# Side-chain edits in a minibinder against alkylmercury lyase

The binder covers a surface of alkylmercury lyase formed by helices, strands and the loops between them, with many aromatic and other nonpolar side chains. The target comes from a Chloroflexota bacterium, and the sequence shown may be a single domain of it. All structures and binding effects described here are computed, and none is measured.

Target sequence: MNDERAMERVWDARHFVYAFWVEHTHPPTVQDTANGLGIELESVRALYEELGKRHALLLMPGTHSIRMAWPFSGVPTGYRVRVGTQNYYANCAWDSFGIPAALHADAQIDAFCSNTQEPLHFTVRQGKISGDSAVIYFRIPFANWYDDLVFT

Starting binder, 83 residues: DNNDVTIKIEIVEDDNGLVTVTVTVTDKNGPVTIVVVRPDLEVTVTEDDGTTTVVFRAPPFSSMTVVIDPNGKVEMSFEYDLR

Structure prediction before any mutation:
């Protein structure tokens, strides 16, 4: 019974983090989540740590600042996703396409090839990815998942 | 193969469980190559009525679907579950 209620709180916190991020384009601080859920700061810190253990988000080392909750990046990256007037950062090329997919929304994506440093631009419209080329020749480099994270 | 389109799919898994999938669609204008590299990548390839569908699943939350029609046209879509 305690375990079931504890898990419910963990998933409520996860839902709040994503809802906040979608609306504000940045992760909630511990204080933001405490205010939003009506709970104490220490309870939020424990929930963030539990979410991190479950790989539902990644905290900045030694802190309770959210570095990532996939597909979102909590810090600027070379992967920018524009949805209407909202600007999000993604962690890598895969996550760049994940944002419009998760939001069920059209988007403009500014990315780059990690191997060539060449800037890339994509449009997502009704779930379909397109560019300006008459023939779509592109690589979506998913070179080593962890090497594509901002830490590299 | 015919003189229109060739599709080559190569799947390599290393000793650490890292999976590399290369999809090459070649027509008379040359190859278009999609490379996906990820641990725990699951890949399903199906063919129906001349259309080839490649689904890359990155558990637990995401997938990419590549649809290659009989003329070699490649369409890509993503699914990302935030639940």
């Amino acid at each position: 019974m305690n375990d079931e209620r504890a898990m419910e709180r963990v998933w409520d916190a996860r839902h709040f983090v994503y809802a906040f991020w979608v609306e504000h384009t940045h992760p909630p601080t511990v204080q933001d989540t405490a205010n939003g859920l009506g709970i104490e700061l220490e309870s939020v810190r424990a929930l963030y740590e539990e979410l991190g253990k479950r790989h539902a988000l990644l905290l900045m080392p030694g802190t309770h600042s959210i570095r990532m909750a996939w597909p979102f990046s909590g810090v600027p990256t070379g992967y920018r996703v524009r949805v209407g007037t909202q600007n999000y950062y993604a962690n890598c090329a895969w996550d760049s396409f994940g944002i419009p997919a998760a939001l069920h929304a059209d988007a403009q994506i500014d990315a780059f090839c990690s191997n060539t440093q060449e800037p890339l631009h994509f449009t997502v419209r009704q779930g379909k990815i397109s560019g300006d080329s008459a023939v779509i020749y592109f690589r979506i480099p998913f070179a080593n998942w962890y090497d594509d994270l901002v830490f590299t | 193969d015919n003189n229109d389109v060739t599709i080559k799919i190569e799947i390599v898994e290393d000793d650490n469980g890292l999976v590399t999938v290369t999809v090459t669609v070649t027509d008379k204008n040359g190859p278009v190559t999609i490379v996906v590299v990820r641990p725990d990548l699951e890949v399903t390839v199906t063919e129906d009525d001349g259309t080839t569908t490649v689904v890359f699943r990155a558990p637990p939350f995401s997938s990419m679907t590549v649809v290659i029609d009989p003329n070699g046209k490649v369409e890509m879509s993503f699914e990302y579950d935030l639940r």

In the starting model, binder A58, S62, M64 and F78 gather around target W94, while the binder's C-terminal loop reaches target R14, Y18 and A102. Each trial applies one or more edits to the best design so far and is judged against it.

## Trial 1: Y80->N

The assessment of Y80->N is a probable loss in affinity. Binder Y80, in the C-terminal loop, lies against target P71, G98 and A102 and hydrogen bonds to D95. With asparagine, the binder cannot be placed reliably. A short amide probably cannot cover the surface that the ring spans. Y80 stays.

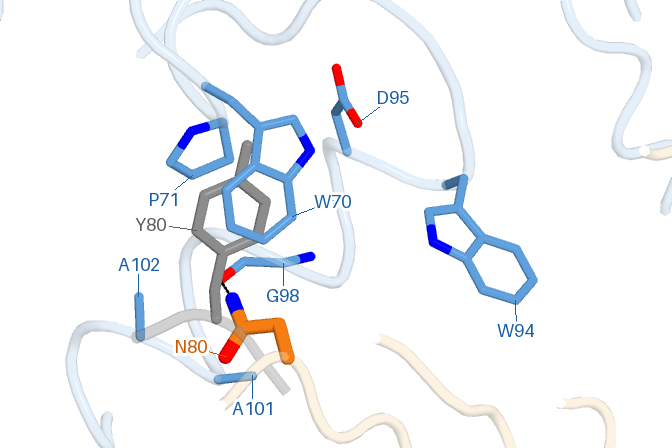
Y80->N near target P71, D95, G98 and A102, with the old side chain gray, the new one orange and target residues blue. Only one of the repeated predictions is pictured each time, with dashes for its possible hydrogen bonds; the discussion ignores those that don't recur across predictions.

## Trial 2: P31->L, V32->L and E79->W

The form carrying P31->L, V32->L and E79->W is predicted to grip the target about as tightly. Binder position 31 has no stable contact either way, position 32 trades a glancing contact with target Y137 for one with I136, and position 79 only grazes target A101. The pose shifts, and binder Y80 loses its hydrogen bond to target D95. The added nonpolar bulk seems to find little to cover, and the edits are dropped.

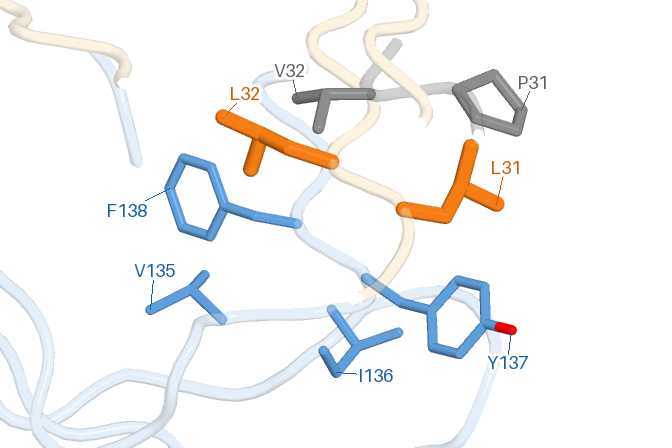
V32->L and P31->L near target V135, I136, Y137 and F138.

## Trial 3: A58->W

Predicted affinity following A58->W decreases. Binder A58, in strand 5, rests on target W94, whereas the tryptophan variant has no dependable placement. A methyl group already reaches the target here, so a large indole probably lacks room. Alanine is kept.

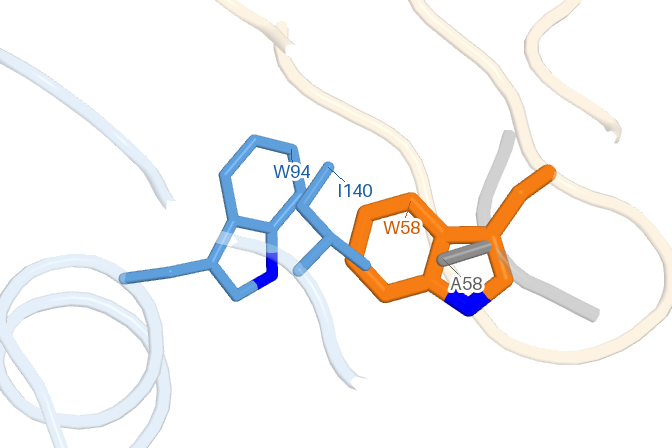
A58->W near target W94 and I140.

## Trial 4: M64->W

For M64->W, the calculation points to a loss in affinity. Binder M64, in strand 6, also lies against target W94, and the variant's binding position is uncertain. Methionine is slender and can bend around an aromatic ring, which a rigid, bulky tryptophan may be unable to do. M64 stays.

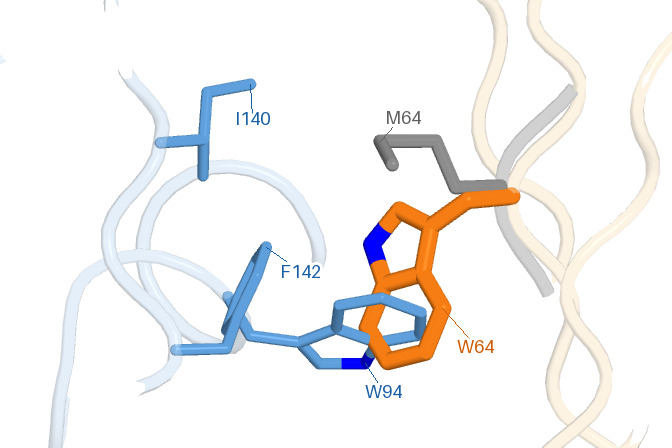
M64->W, laid onto the earlier design's pose, near target W94, I140 and F142.

## Trial 5: D81->N

The D81->N form is expected to hold the target about as firmly. Binder D81, in the C-terminal loop, only brushes target R14. Asparagine makes no lasting contact, and the pose shifts. Any attraction between the aspartate and the arginine appears to count for little. The edit is not adopted.

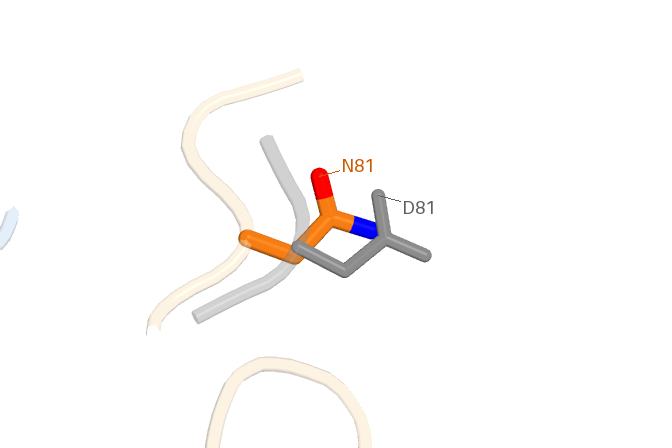
D81->N, with the old binder laid onto the new pose and no target residue close enough to be drawn.

## Trial 6: V36->L

Modelled affinity following V36->L falls. Binder V36, in strand 3, lightly contacts target W94, and the leucine variant settles into no clear pose. So slight a contact does not explain the loss, although leucine is longer and less suited to a strand than valine. V36 is retained.

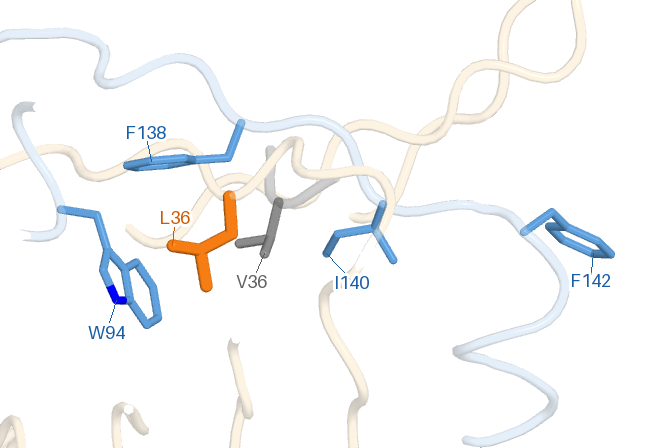
V36->L near target W94, F138, I140 and F142.

## Trial 7: F56->I, E79->S and L82->W

The assessment of F56->I, E79->S and L82->W is a large predicted gain in affinity. Binder L82 contacts target Y18 and A102 and hydrogen bonds to R14 through the backbone. Tryptophan keeps all of these and also reaches target V22, P71 and F72, a nonpolar patch well suited to a broad ring. Binder positions 56 and 79 still only graze target W94 and A101, respectively.

The pose shifts: binder M76 gains a backbone hydrogen bond with target I129 and contact with I136, while binder Y80 loses its bond to target D95. W82 is a plausible source of the gain, but it is not tested alone. All three edits are carried forward.

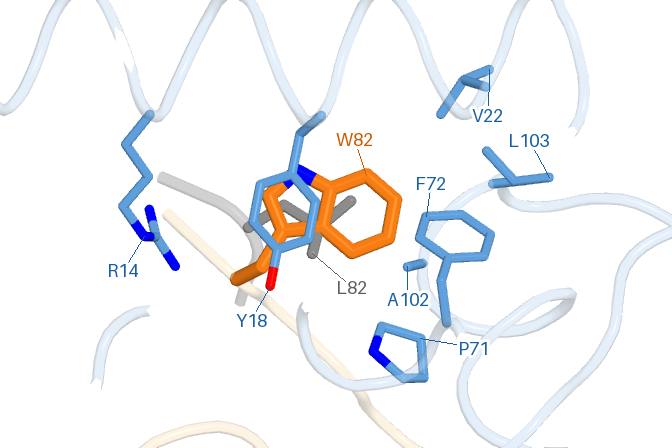
L82->W among target R14, Y18, V22, P71, F72, A102 and L103.

## Trial 8: V36->A

The V36->A form is predicted to grip the target far less tightly. Binder V36 now sits against target W94 and F138, and alanine leaves the complex without a trustworthy pose. Since leucine also fared poorly, on the starting design, the position seems to need valine's size and branched shape. V36 stays.

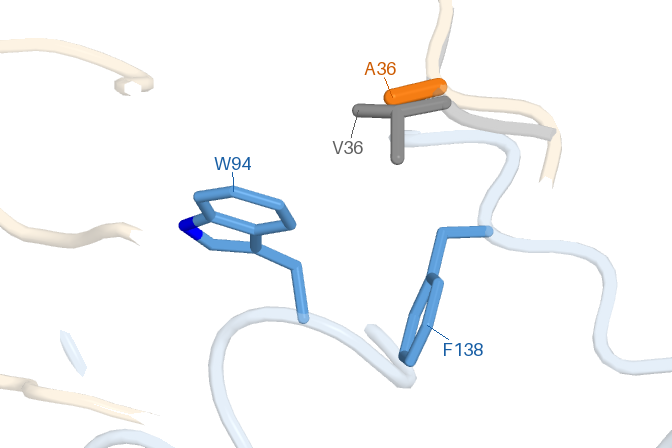
V36->A, laid onto the earlier design's pose, near target W94 and F138.

## Trial 9: V37->A, I56->Y, E75->H and R83->Q

Computed affinity following V37->A, I56->Y, E75->H and R83->Q drops sharply. Before the edits, binder V37 lies against target Y137 and pairs its backbone with F138, and binder E75 forms a salt bridge with target K128. Binder I56 and R83 merely skim target W94 and R14, respectively. The variant cannot be positioned with confidence. Less cover for Y137 or removal of the charge pair could contribute, but the effects cannot be separated. None of the edits is kept.

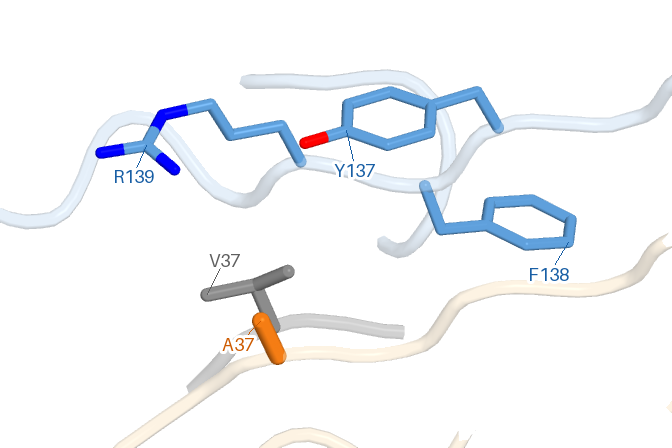
V37->A, laid onto the earlier design's pose, near target Y137, F138 and R139.

## Trial 10: R38->S

For R38->S, the calculation points to a gain in affinity. Binder position 38, in strand 3, contacts target I140 both before and after, so the contacts do not explain the improvement. A small, neutral side chain may be easier to accommodate beside isoleucine than a long, charged one. S38 is carried forward.

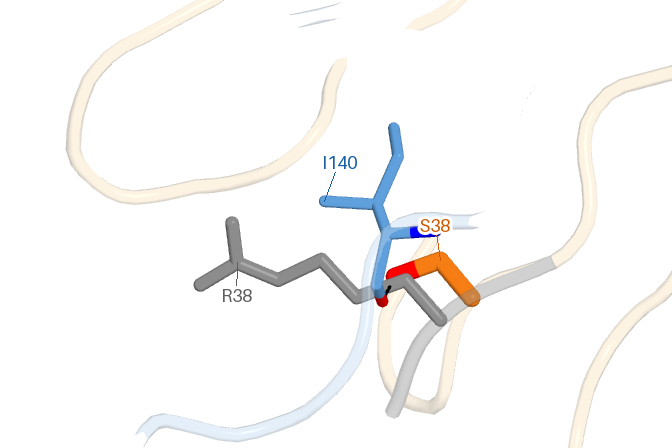
R38->S beside target I140.

## Trial 11: P31->K

The P31->K form is expected to hold the target less firmly. Proline and lysine at this strand 3 position both make only marginal contact with target A134, leaving the loss unexplained at the interface. P31 stays.

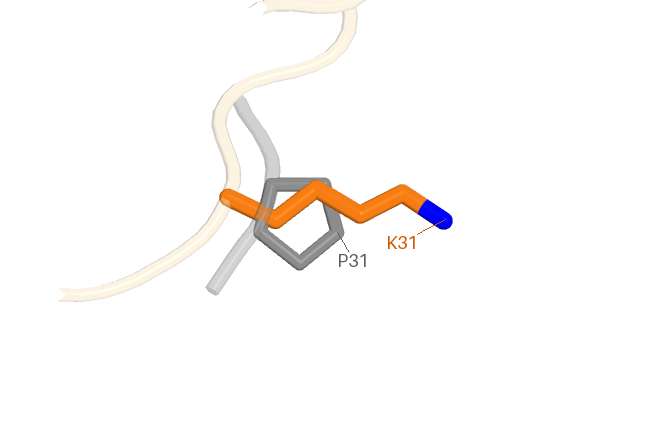
P31->K, with no target residue close enough to be drawn.

## Trial 12: V32->R, V37->E, I56->M and F61->D

Predicted affinity following V32->R, V37->E, I56->M and F61->D increases. Binder V37 contacts target Y137 and R139 and forms backbone hydrogen bonds with F138 and I140. Glutamate preserves the backbone pairing and still lies along Y137, while adding a hydrogen bond to that tyrosine and a salt bridge with R139. An acidic side chain complements both neighbours.

Binder positions 32 and 56 remain marginal at target A134 and W94, and position 61 has no stable contact. Binder P60 now meets target W70. Binder Y80 gains hydrogen bonds to the backbone of target W70 and A102 but no longer nestles against A102, and binder S62 loses its close fit to target W94. E37 offers the clearest chemical explanation, though no variant isolates it. All four edits are carried forward.

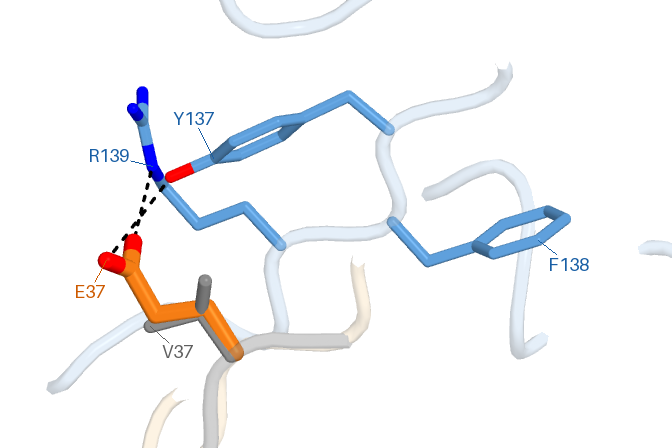
V37->E beside target Y137, F138 and R139.

## Trial 13: E37->P

The assessment of E37->P is a large predicted loss in affinity. Binder position 37 gives up its contacts with target Y137, F138, R139 and I140, and only brushes L149 in a shifted pose. Further along the strand, binder T33 loses its backbone bonds to target A134 and I136, and binder I34 leaves target F138. Proline lacks both a charge and a backbone NH, and it probably disrupts the whole strand pairing. E37 stays.

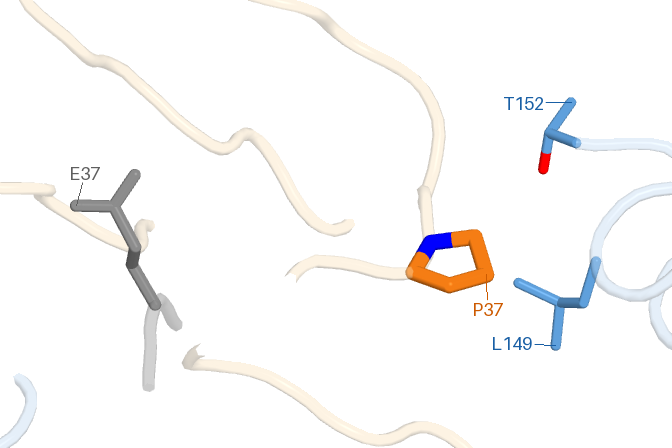
E37->P, with the old binder laid onto the new pose, near target L149 and T152.

## Trial 14: R32->K, D61->N and M64->L

The form carrying R32->K, D61->N and M64->L is predicted to grip the target much less tightly. Binder position 32 still grazes target A134, and position 61 stays clear of the target. Binder M64 contacts target W94, F97 and F138, but leucine misses F97.

Binder S62 regains its fit to target W94, while binder Y80 loses contact with target G98 and its backbone bond with A102, and binder W82 leaves target V22. As with tryptophan earlier, the replacement at 64 may lack methionine's flexible fit, although the other edits could share responsibility. The set is discarded.

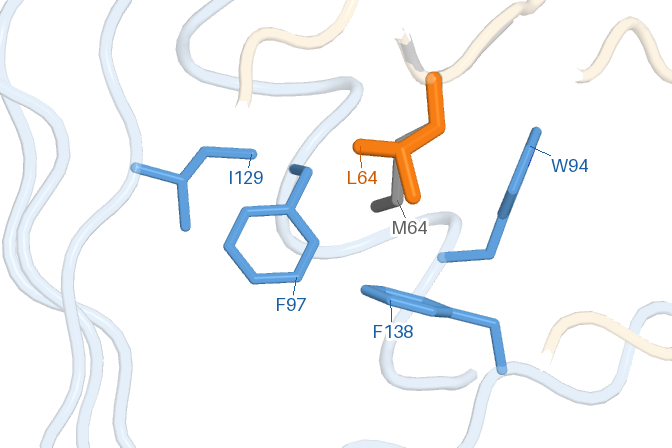
M64->L among target W94, F97, I129 and F138.

## Trial 15: V35->E

Modelled affinity following V35->E falls steeply. Both residues at this strand 3 position pair with the backbone of target I136 and F138 and lie against Y137. Binder V36 and S62 gain contact with target I140 and W94, respectively, and binder Y80 loses its backbone bond with target A102. These changes hardly explain so large a loss. Glutamate favors strands less than valine does and may be costly to shield from water here. V35 stays.

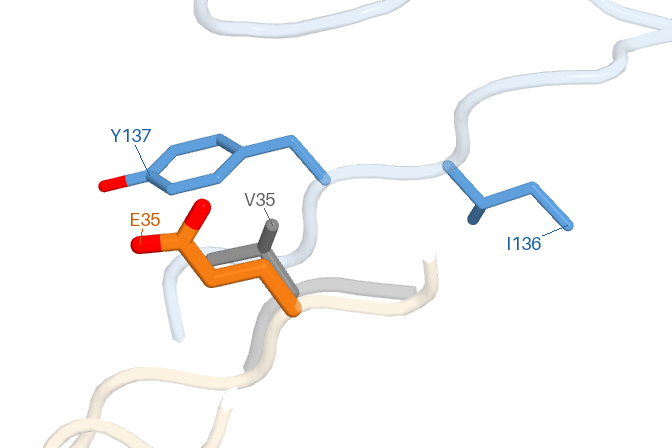
V35->E beside target I136 and Y137.

## Trial 16: R32->Y, W82->V and R83->I

For R32->Y, W82->V and R83->I, the calculation points to a large loss in affinity. Binder V82 keeps tryptophan's backbone bond to target R14 and contact with Y18, but loses V22, P71, F72, A102 and L103. Binder I83 reaches target Y18, F72 and A102, at the cost of arginine's hydrogen bond to the A102 backbone. Binder Y32 fits more closely against target A134.

Binder S62 gains contact with target W94, but binder P60 and Y80 lose their links to target W70, and binder M64 leaves target F97. The smaller side chains probably fail to replace the indole, though the loss cannot be assigned to one edit. None is retained.

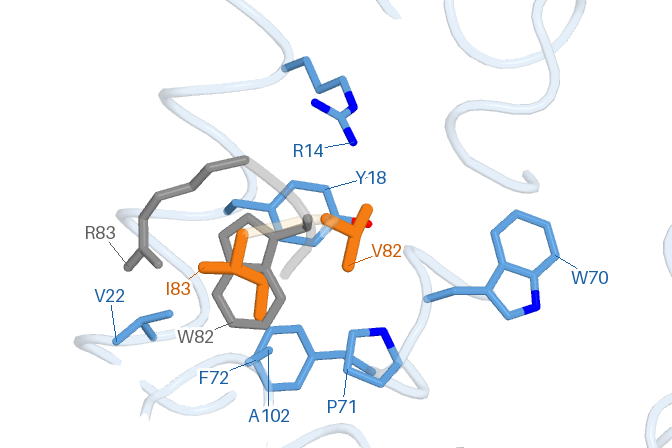
W82->V and R83->I near target R14, Y18, V22, P71, F72 and A102.

## Trial 17: F78->I

The F78->I form is expected to hold the target far less firmly. Binder F78, in strand 7, covers target W94, F97 and G98, whereas isoleucine contacts F97 and I129. Binder S62 and Y80 close in on target W94, but binder P60 and Y80 lose their links to target W70, and binder M64 loses target F97. Nonpolar character alone seems insufficient without the flat ring. F78 stays.

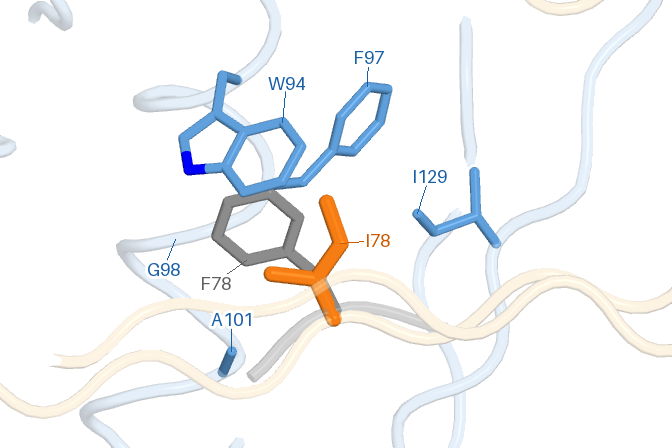
F78->I near target W94, F97, G98 and I129.

## Trial 18: F78->D

Computed affinity following F78->D drops sharply. Aspartate contacts target F97 and A101 but loses the ring's hold on W94 and G98. Binder S62 gains contact with target W94, and binder P60 leaves target W70. Like isoleucine, aspartate fails to reach W94, which suggests that the missing ring matters, and its charge is a poor match for this nonpolar surface. F78 is kept.

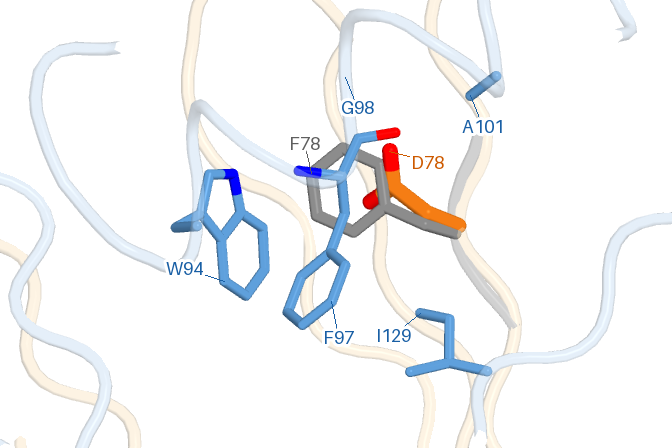
F78->D near target W94, F97, G98 and A101.

## The resulting design and what the target favors

The best design overall comes from trial 12. Relative to the start, it carries V32->R, V37->E, R38->S, F56->M, F61->D, E79->S and L82->W. It is predicted to bind much more strongly, with a confidently modelled interface.

Final binder: DNNDVTIKIEIVEDDNGLVTVTVTVTDKNGPRTIVVESPDLEVTVTEDDGTTTVVMRAPPDSSMTVVIDPNGKVEMSFSYDWR

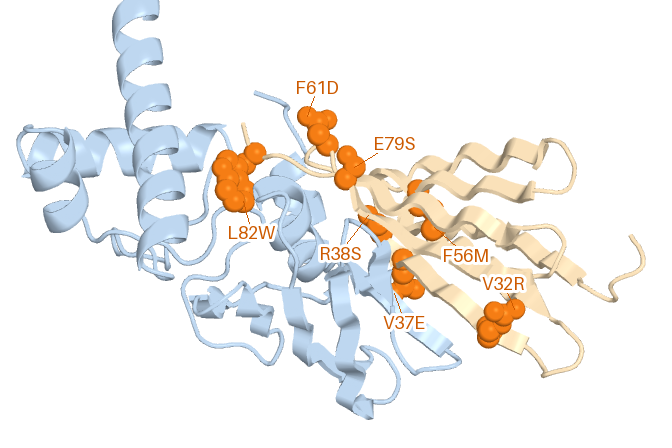
The whole final complex, with the target pale blue, the binder pale orange and side chains that differ from the start shown as orange spheres.

The predictions favor a binder strand that pairs with the target backbone from A134 to I140, through binder T33, V35 and E37. They favor valine at 35 and 36, a small serine at 38 and, from a combined trial, glutamate at 37 facing target Y137 and R139.

Around target W94 and F97, they favor close complementarity of shape, with a small alanine at binder position 58, a flexible methionine at 64 and an aromatic ring at 78. In the binder's C-terminal loop, they favor tyrosine at 80 against target W70, P71 and G98. Tryptophan at 82, tested only alongside other edits, covers target Y18, V22, P71, F72, A102 and L103.

The predictions argue against proline at binder position 37, lysine at 31, acidic side chains at 35 or 78, resizing V36, bulky rings at 58 or 64, and removing the rings at 78, 80 or 82.